# Minibinder design against a DUF4375 protein from Planctopirus hydrillae

The target was a DUF4375 domain-containing protein from Planctopirus hydrillae, and the sequence used may represent a single domain of it. Its site combined helices bearing acidic and aromatic side chains with neighbouring loops.

Target sequence: MTFMPSKANEPVTAQDYKRRLDDIDWAHFQTAYGRADDVPAELLRLASSDHCTAMEATHKLWCGLCHQHAYVSSAALPALPFILEVLDSANDELTVEILDILTGFAICSTLGPKGASPNEWERNLRDKLRNELPRFTVLTSHGNEEIAGFAERIVENLNTYVA

Starting 64-residue minibinder: MTVTKEQIEEAVEILRDLPPDKRRKLNKITAEELSKVRIENPEEYAQWVLENFGDPFLEILASQ

A model of the two together, with the target as the first chain:
């Protein structure tokens, strides 16, 4: 079987990535600072081939989606697939920043509201993260200590039982 | 504890722009106690940090 590579992966992937972002009604989701209308723009910047642009986007997404690892915002749920796609091709520096975001998702979707049942979107986020456990588990053996360290925290939090 | 509204507002802005190395230091020292509280917005987080980790927070801000 001869596999014919598509033309430059980035152009095909970028069009599909943007189309899928546009298909989501982000105004129905929240960030730490309000409605999630600006999140798709930051997810596009995260996927940029320009390293500095992608790194700046991680800071914005961290601030808005998993604020200080103190709580996670509902926009994290629709953002997750896009963040994971960028992780698949990220260099080490970008990987560290993405895993910092995902650590916040894992911690905060695990804890849930004290004395109350987690929201449906929080449970859904946790379920989707748990489906990615093999990916995070591989990263725990990474030679970069920051990558391995964040991956270990993600795996630990996703394996914690929540009643 | 008498953390003022002005102190909270200032801390919210500082925390929003905290460089990655400093945010990681803050997250590391606060993680255990943070797991024991429910925080839902930036103002609650800032107030909680000021009330419970004020001196370590200032040390992190001043660090190289």
């Amino acid at each position: 079987m001869t596999f014919m590579p598509s033309k430059a992966n980035e152009p095909v992937t970028a069009q599909d990535y943007k189309r899928r972002l546009d298909d989501i009604d982000w105004a129905h989701f929240q960030t730490a600072y309000g409605r999630a209308d600006d999140v798709p723009a930051e997810l596009l910047r995260l996927a940029s081939s320009d390293h500095c642009t992608a790194m700046e986007a991680t800071h914005k997404l961290w601030c808005g989606l998993c604020h200080q690892h103190a709580y996670v915002s509902s926009a994290a749920l629709p953002a997750l697939p896009f963040i994971l796609e960028v992780l698949d091709s990220a260099n080490d520096e970008l990987t560290v920043e993405i895993l910092d975001i995902l650590t916040g998702f894992a911690i905060c979707s695990t804890l849930g509201p004290k004395g109350a049942s987690p929201n449906e979107w929080e449970r859904n986020l946790r379920d989707k993260l748990r489906n990615e456990l093999p990916r995070f588990t591989v990263l725990t053996s990474h030679g970069n200590e920051e990558i391995a360290g964040f991956a270990e925290r993600i795996v630990e939090n996703l394996n914690t039982y929540v009643a | 504890m008498t953390v003022t509204k002005e102190q909270i507002e200032e801390a919210v802005e500082i925390l929003r722009d905290l460089p990655p190395d400093k945010r990681r230091k803050l997250n590391k020292i606060t993680a255990e106690e943070l797991s024991k509280v429910r925080i839902e917005n930036p103002e609650e987080y800032a107030q909680w940090v000021l009330e419970n980790f004020g001196d370590p927070f200032l040390e992190i801000l001043a660090s190289q």

The helical part of the site included target H59, W62, E97, D100 and F150, which were met by R23 and R24 from the binder's second helix. The target loops presented A32, Y33, the stretch from H67 to Y71, and P113. These were contacted by binder L15 and R16 in helix 1, L34 in helix 2, R38 and I39 in the following loop, and P42 and Y45 in helix 3.

All structures and changes in binding described here were predicted by computer, and none was measured experimentally. Each variant was made from the current lead, meaning the best design up to that point, and compared with it.

## 1. R16D and N27Y

Together, R16D and N27Y were predicted to be deleterious. In helix 1, D16 kept the arginine's packing against target Y33 and its backbone hydrogen bond to H59, and added a hydrogen bond to Y33. In helix 2, N27 had only grazed target W62, Q68 and H69, whereas Y27 packed against these and D100 and hydrogen-bonded to W62 and D100.

Binder R23, however, lost its hydrogen bond to target H59. The tyrosine may have crowded R23, although this pair could not separate the effects of the mutations. The starting design remained the current lead.

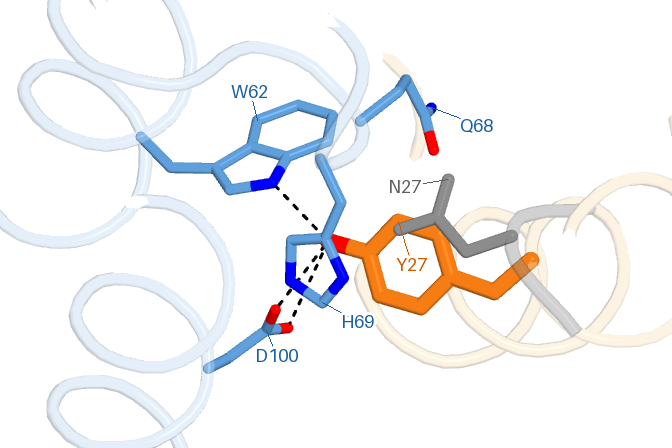
N27Y with target W62, Q68, H69 and D100, showing the old side chain in gray, the new one in orange and the target residues in blue. Throughout, dashed lines are the polar contacts of just the one model drawn; the description keeps to bonds found in a majority of the models.

## 2. R16D and N41S

Combining R16D with N41S was predicted to be beneficial. Where R16 had rested against target Y33, D16 formed a hydrogen bond to it, and the backbone bond to H59 persisted. In the binder loop, S41 only brushed target Y71, as N41 had.

A carboxylate is a good acceptor for a tyrosine hydroxyl, so the new bond was a plausible source of the gain, but neither mutation was tested alone. Both were carried forward in the current lead.

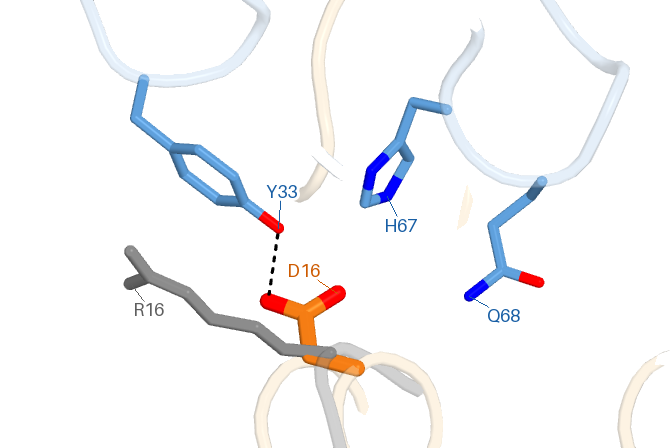
R16D with target Y33, H67 and Q68.

## 3. R23N

R23N, in helix 2, was predicted to be deleterious. The arginine had lain against target W62 and formed salt bridges with E97 and D100. Asparagine kept the W62 contact and found a hydrogen bond to target Q68, but this short, neutral side chain apparently could not make up for the lost charge pairing.

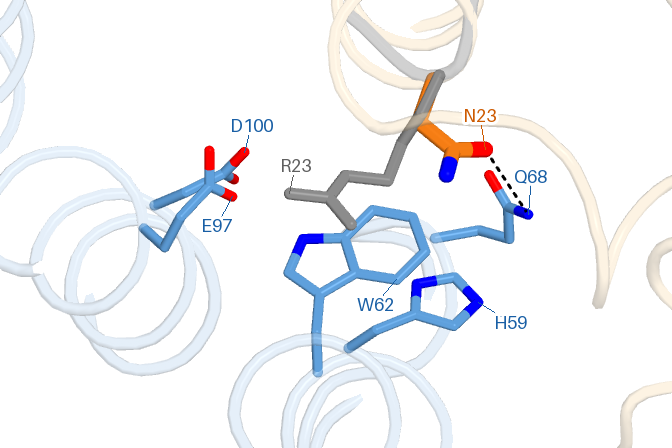
R23N with target H59, W62, Q68, E97 and D100.

## 4. P42F

The prediction for P42F was strongly deleterious. Proline, at the start of helix 3, had nestled against target A32, Y33 and H67, while phenylalanine contacted H67 and Y71. The effects reached helix 1, where binder D16 gained a hydrogen bond to target H67 but lost its backbone bond to H59, and binder L15 lost its backbone bond to target Q68. The bulky ring probably did not fit the proline's niche and shifted how the binder sat.

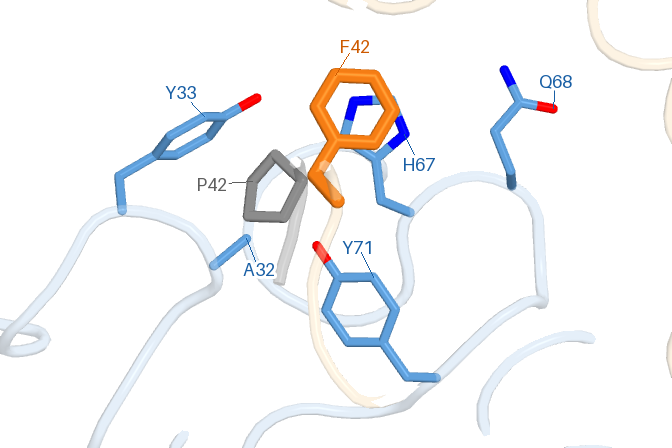
P42F with target A32, Y33, H67, Q68 and Y71.

## 5. Y45L

Y45L, further along helix 3, was predicted to be deleterious. Leucine still touched target Q68 and A70, as tyrosine had, but binder N27 lost the hydrogen bond it made to the Q68 backbone in the current lead. The broad aromatic ring may have supported the fit against this target loop better than a smaller aliphatic group could.

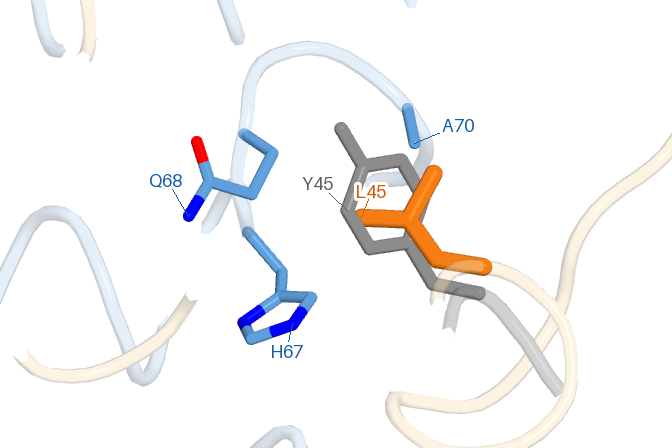
Y45L with target H67, Q68 and A70.

## 6. R23Q

A strongly deleterious effect was predicted for R23Q. Glutamine preserved the packing against target W62 but gave up the salt bridges to E97 and D100, with no new bond in exchange. As with asparagine, this suggested that touching the tryptophan was insufficient without a positive charge reaching the acids.

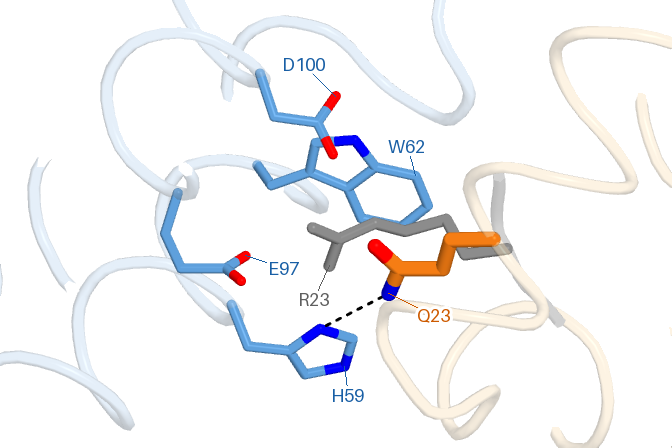
R23Q with target H59, W62, E97 and D100.

## 7. I39M

The loop mutation I39M was predicted to be deleterious. In the current lead, isoleucine leaned on target Y71, while methionine reached both A70 and Y71. Binder R38 also gained contact with target P113, and binder Y45 with target H67. These added contacts did not explain the result, though a flexible methionine may have held the loop less firmly than a branched isoleucine.

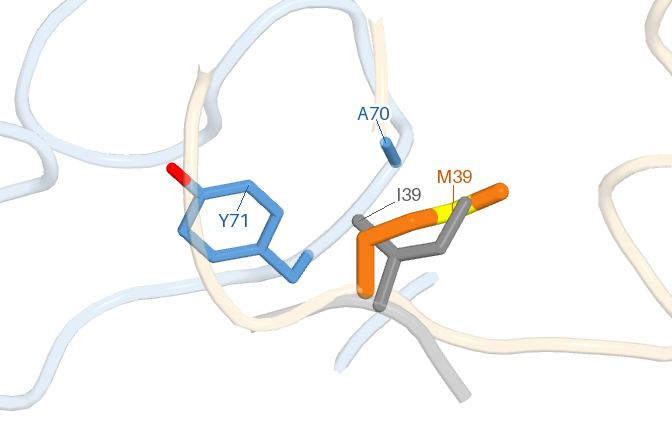
I39M with target A70 and Y71.

## 8. R24M

R24M was predicted to be highly deleterious. From helix 2, R24 had formed salt bridges with target E97 and D100 and packed against F150. The variant could not be placed reliably on the target, so its contacts were unknown. Methionine is long but uncharged, which made the loss of charge a likely cause.

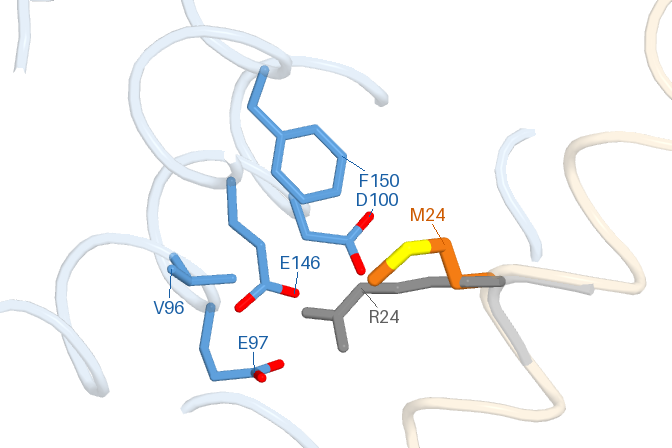
R24M, overlaid on the earlier design's pose, with target V96, E97, D100, E146 and F150.

## 9. R23I

For R23I, the predicted effect was strongly deleterious, and no dependable binding arrangement emerged. Isoleucine is hydrophobic and branches close to the backbone. It presumably lacked both the reach and the charge that had let arginine lie along target W62 while pairing with E97 and D100.

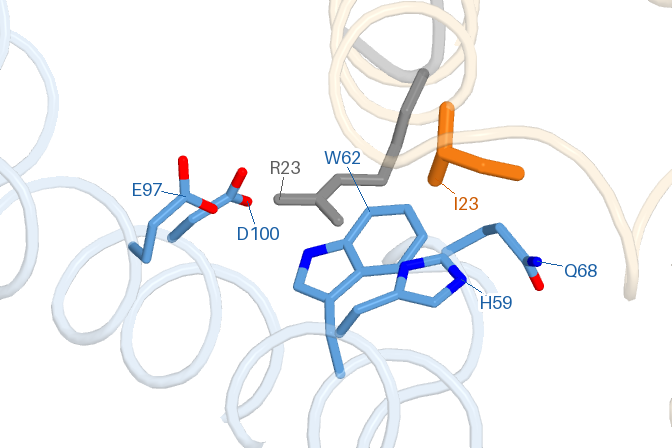
R23I with target H59, W62, Q68, E97 and D100.

## 10. R23F and P42G

The pair R23F and P42G was predicted to be severely deleterious, and the binder's position became uncertain. Phenylalanine might in principle suit target W62, but it could not replace the salt bridges to E97 and D100. Glycine removed the rigid proline ring that had met target A32, Y33 and H67. Either change, or both, could have been responsible.

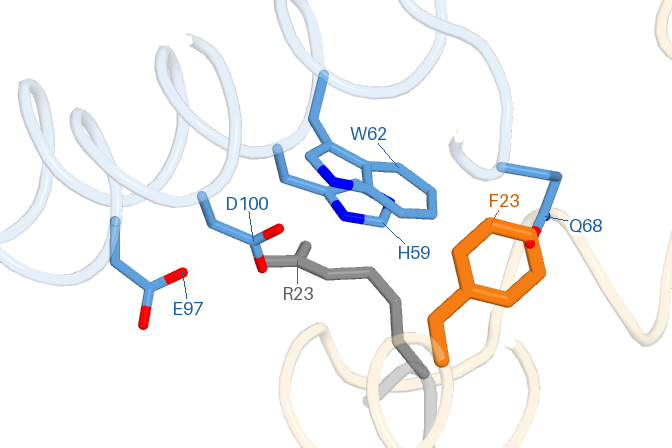
R23F, overlaid on the earlier design's pose, with target H59, W62, Q68, E97 and D100.

## 11. R23F and R24I

Introducing R23F with R24I was predicted to be strongly deleterious. The modelled complex was too uncertain for its contacts to be read. The mutations removed the arginines that had paired with target E97 and D100, and hydrophobic replacements were probably a poor match for those acids, even with W62 and F150 nearby.

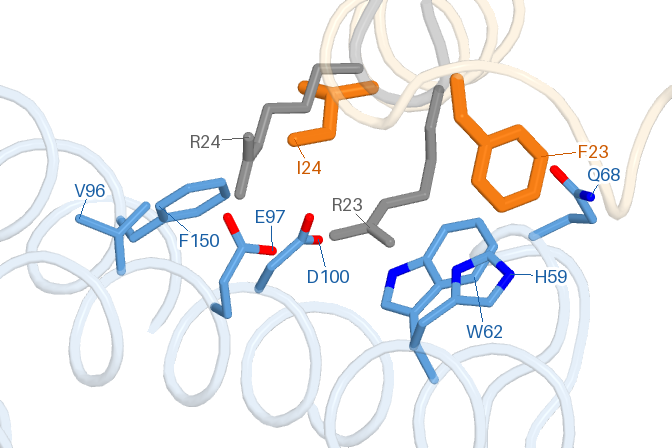
R23F and R24I, overlaid on the earlier design's pose, with target H59, W62, Q68, V96, E97, D100 and F150.

## 12. R24K and Y45M

R24K together with Y45M gave a strongly deleterious prediction. Lysine retained the arginine's salt bridges to target E97 and D100 and its contact with F150. At binder position 45, packing moved from target Q68 and A70 to H67 and Q68.

Such modest contact changes did not account for the size of the loss. Lysine lacks arginine's flat guanidinium group and methionine lacks tyrosine's ring, and either difference may have mattered.

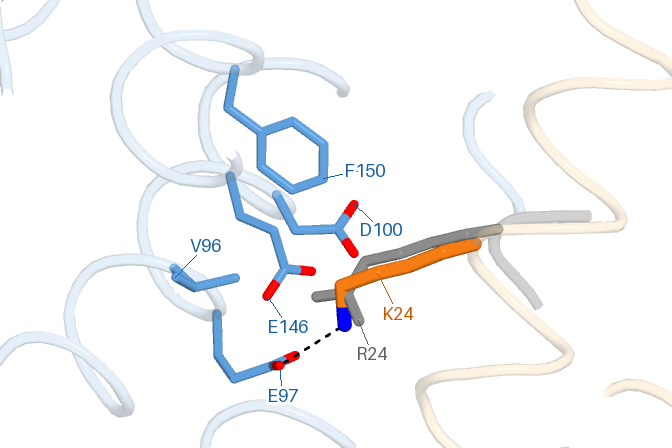
R24K with target V96, E97, D100, E146 and F150.

## 13. E13R and N27Y

The variant carrying E13R and N27Y was predicted to be highly deleterious. Position 13, in helix 1, made no lasting target contact with either charge. N27 had hydrogen-bonded to the backbone of target Q68 and touched H69. Y27 instead bonded to W62 and D100, and packed against those residues, H69 and F150. Binder R38 and Y45 gained contacts with target P113 and H67, respectively.

Losing the backbone bond may have outweighed these additions, but an effect of the charge reversal could not be excluded.

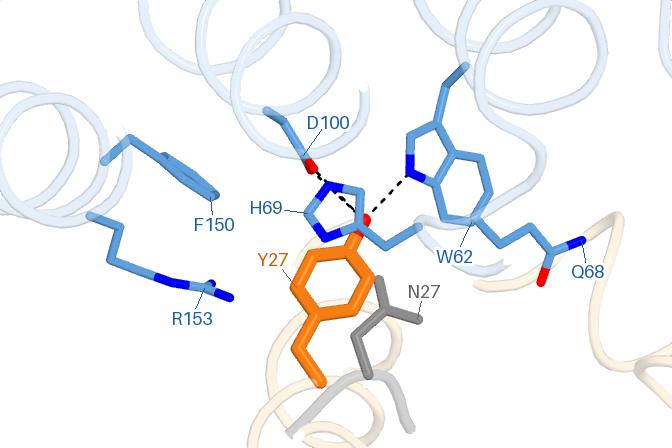
N27Y with target W62, Q68, H69, D100, F150 and R153.

## 14. M1P

M1P was predicted to be beneficial. Neither methionine nor proline at the binder's N terminus made a persistent contact with the target, so the interface offered no explanation. The mutation joined R16D and N41S in the current lead.

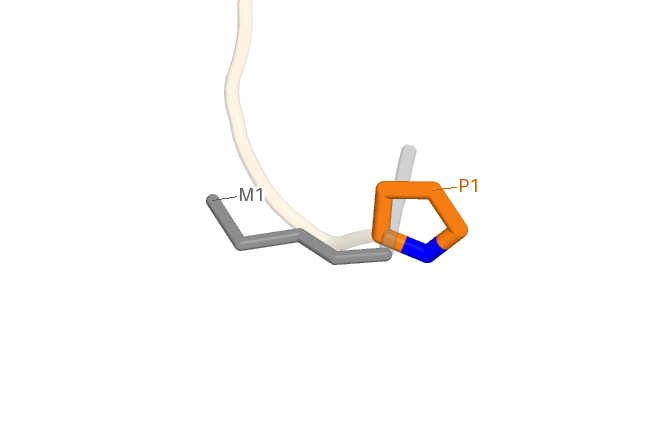
M1P, with no target residue close enough to be drawn.

## 15. S41Y

A strongly deleterious outcome was predicted for S41Y. Serine, in the loop just before helix 3, had scarcely reached target Y71, and the tyrosine variant had no reliable placement. Since both asparagine and serine had been accommodated here, the position may have had too little room for a large ring.

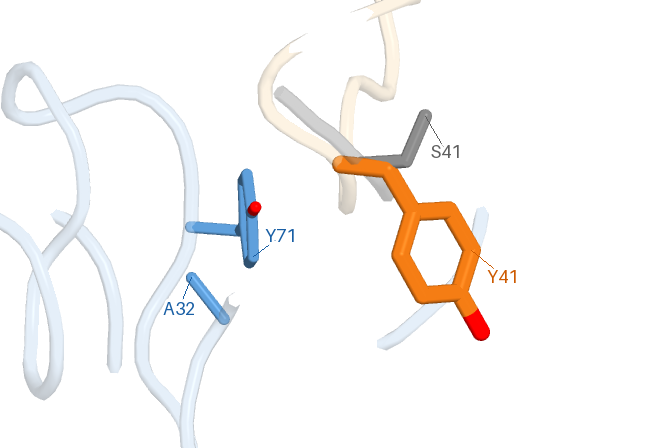
S41Y, overlaid on the earlier design's pose, with target A32 and Y71.

## 16. N27Y and E44Q

N27Y paired with E44Q was predicted to be deleterious. Y27 exchanged the asparagine's bond to the target Q68 backbone for hydrogen bonds to W62, H69 and D100, and packed against Q68, H69 and D100. Position 44, in helix 3, had no consistent target contact before or after. The exchange at position 27 seemed the likelier cause, though this variant did not isolate it.

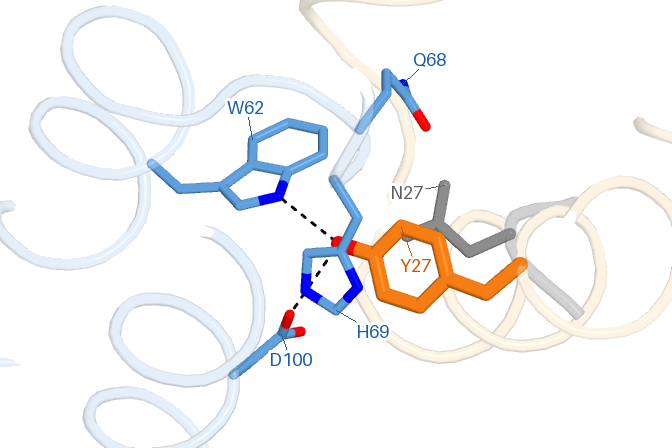
N27Y with target W62, Q68, H69 and D100.

## 17. N27Y

On its own, N27Y was predicted to be strongly deleterious. Tyrosine again hydrogen-bonded to target W62 and D100 and packed against Q68, H69 and D100. The bond to the Q68 backbone disappeared, as did the packing of binder D16 against target Y33.

Every variant containing Y27 fared worse than its parent, possibly because the ring intruded on W62 and D100, which the binder's arginines already engaged. The penalty was smaller when E44Q was also present, for reasons the contacts did not reveal.

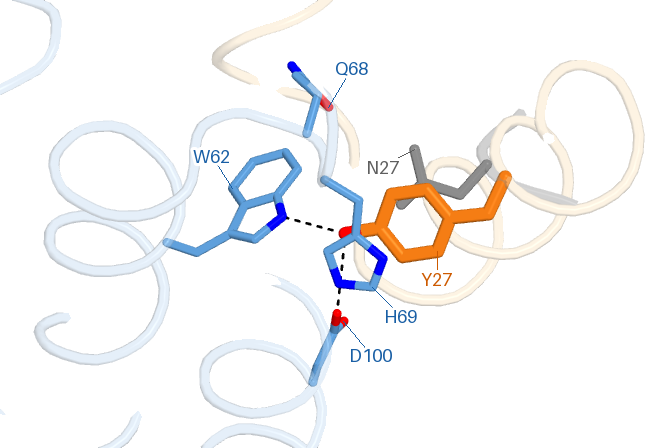
N27Y with target W62, Q68, H69 and D100.

## The final design and what the predictions favored

The best design overall was variant 14, which carried M1P, R16D and N41S. Together these mutations were predicted to be strongly beneficial relative to the start, and the interface was modelled with confidence.

Final sequence: PTVTKEQIEEAVEILDDLPPDKRRKLNKITAEELSKVRIESPEEYAQWVLENFGDPFLEILASQ

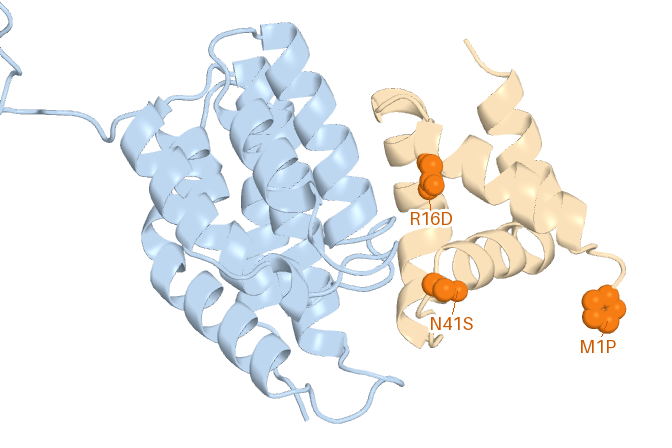
The whole final complex, with the target in pale blue, the binder in pale orange and the side chains that differ from the start as orange spheres.

Most clearly, the predictions favored arginine at binder positions 23 and 24, where it paired with target E97 and D100 while packing against W62 and F150, respectively. R23 also hydrogen-bonded to target H59 in the final complex. Every variant that removed either charge fared worse, and lysine at 24, tried only alongside Y45M, was not shown to be an adequate substitute.

Against the target loops, the favored binder had a compact proline at 42 for A32, Y33 and H67, a tyrosine ring at 45 for Q68 and A70, and a branched isoleucine at 39 for A70 and Y71. Short polar side chains supplied hydrogen bonds, from D16 to target Y33 and from N27 to the target Q68 backbone, while position 41 stayed small. Binder L15, L34 and R38 contacted target Q68, A70 and K114, respectively, but were never varied.

The predictions argued against uncharged residues facing the acidic patch and against large aromatic rings at binder positions 27, 41 and 42. They favored preserving the charge pairing and the hydrogen bonds involving backbone atoms over simply adding contacts.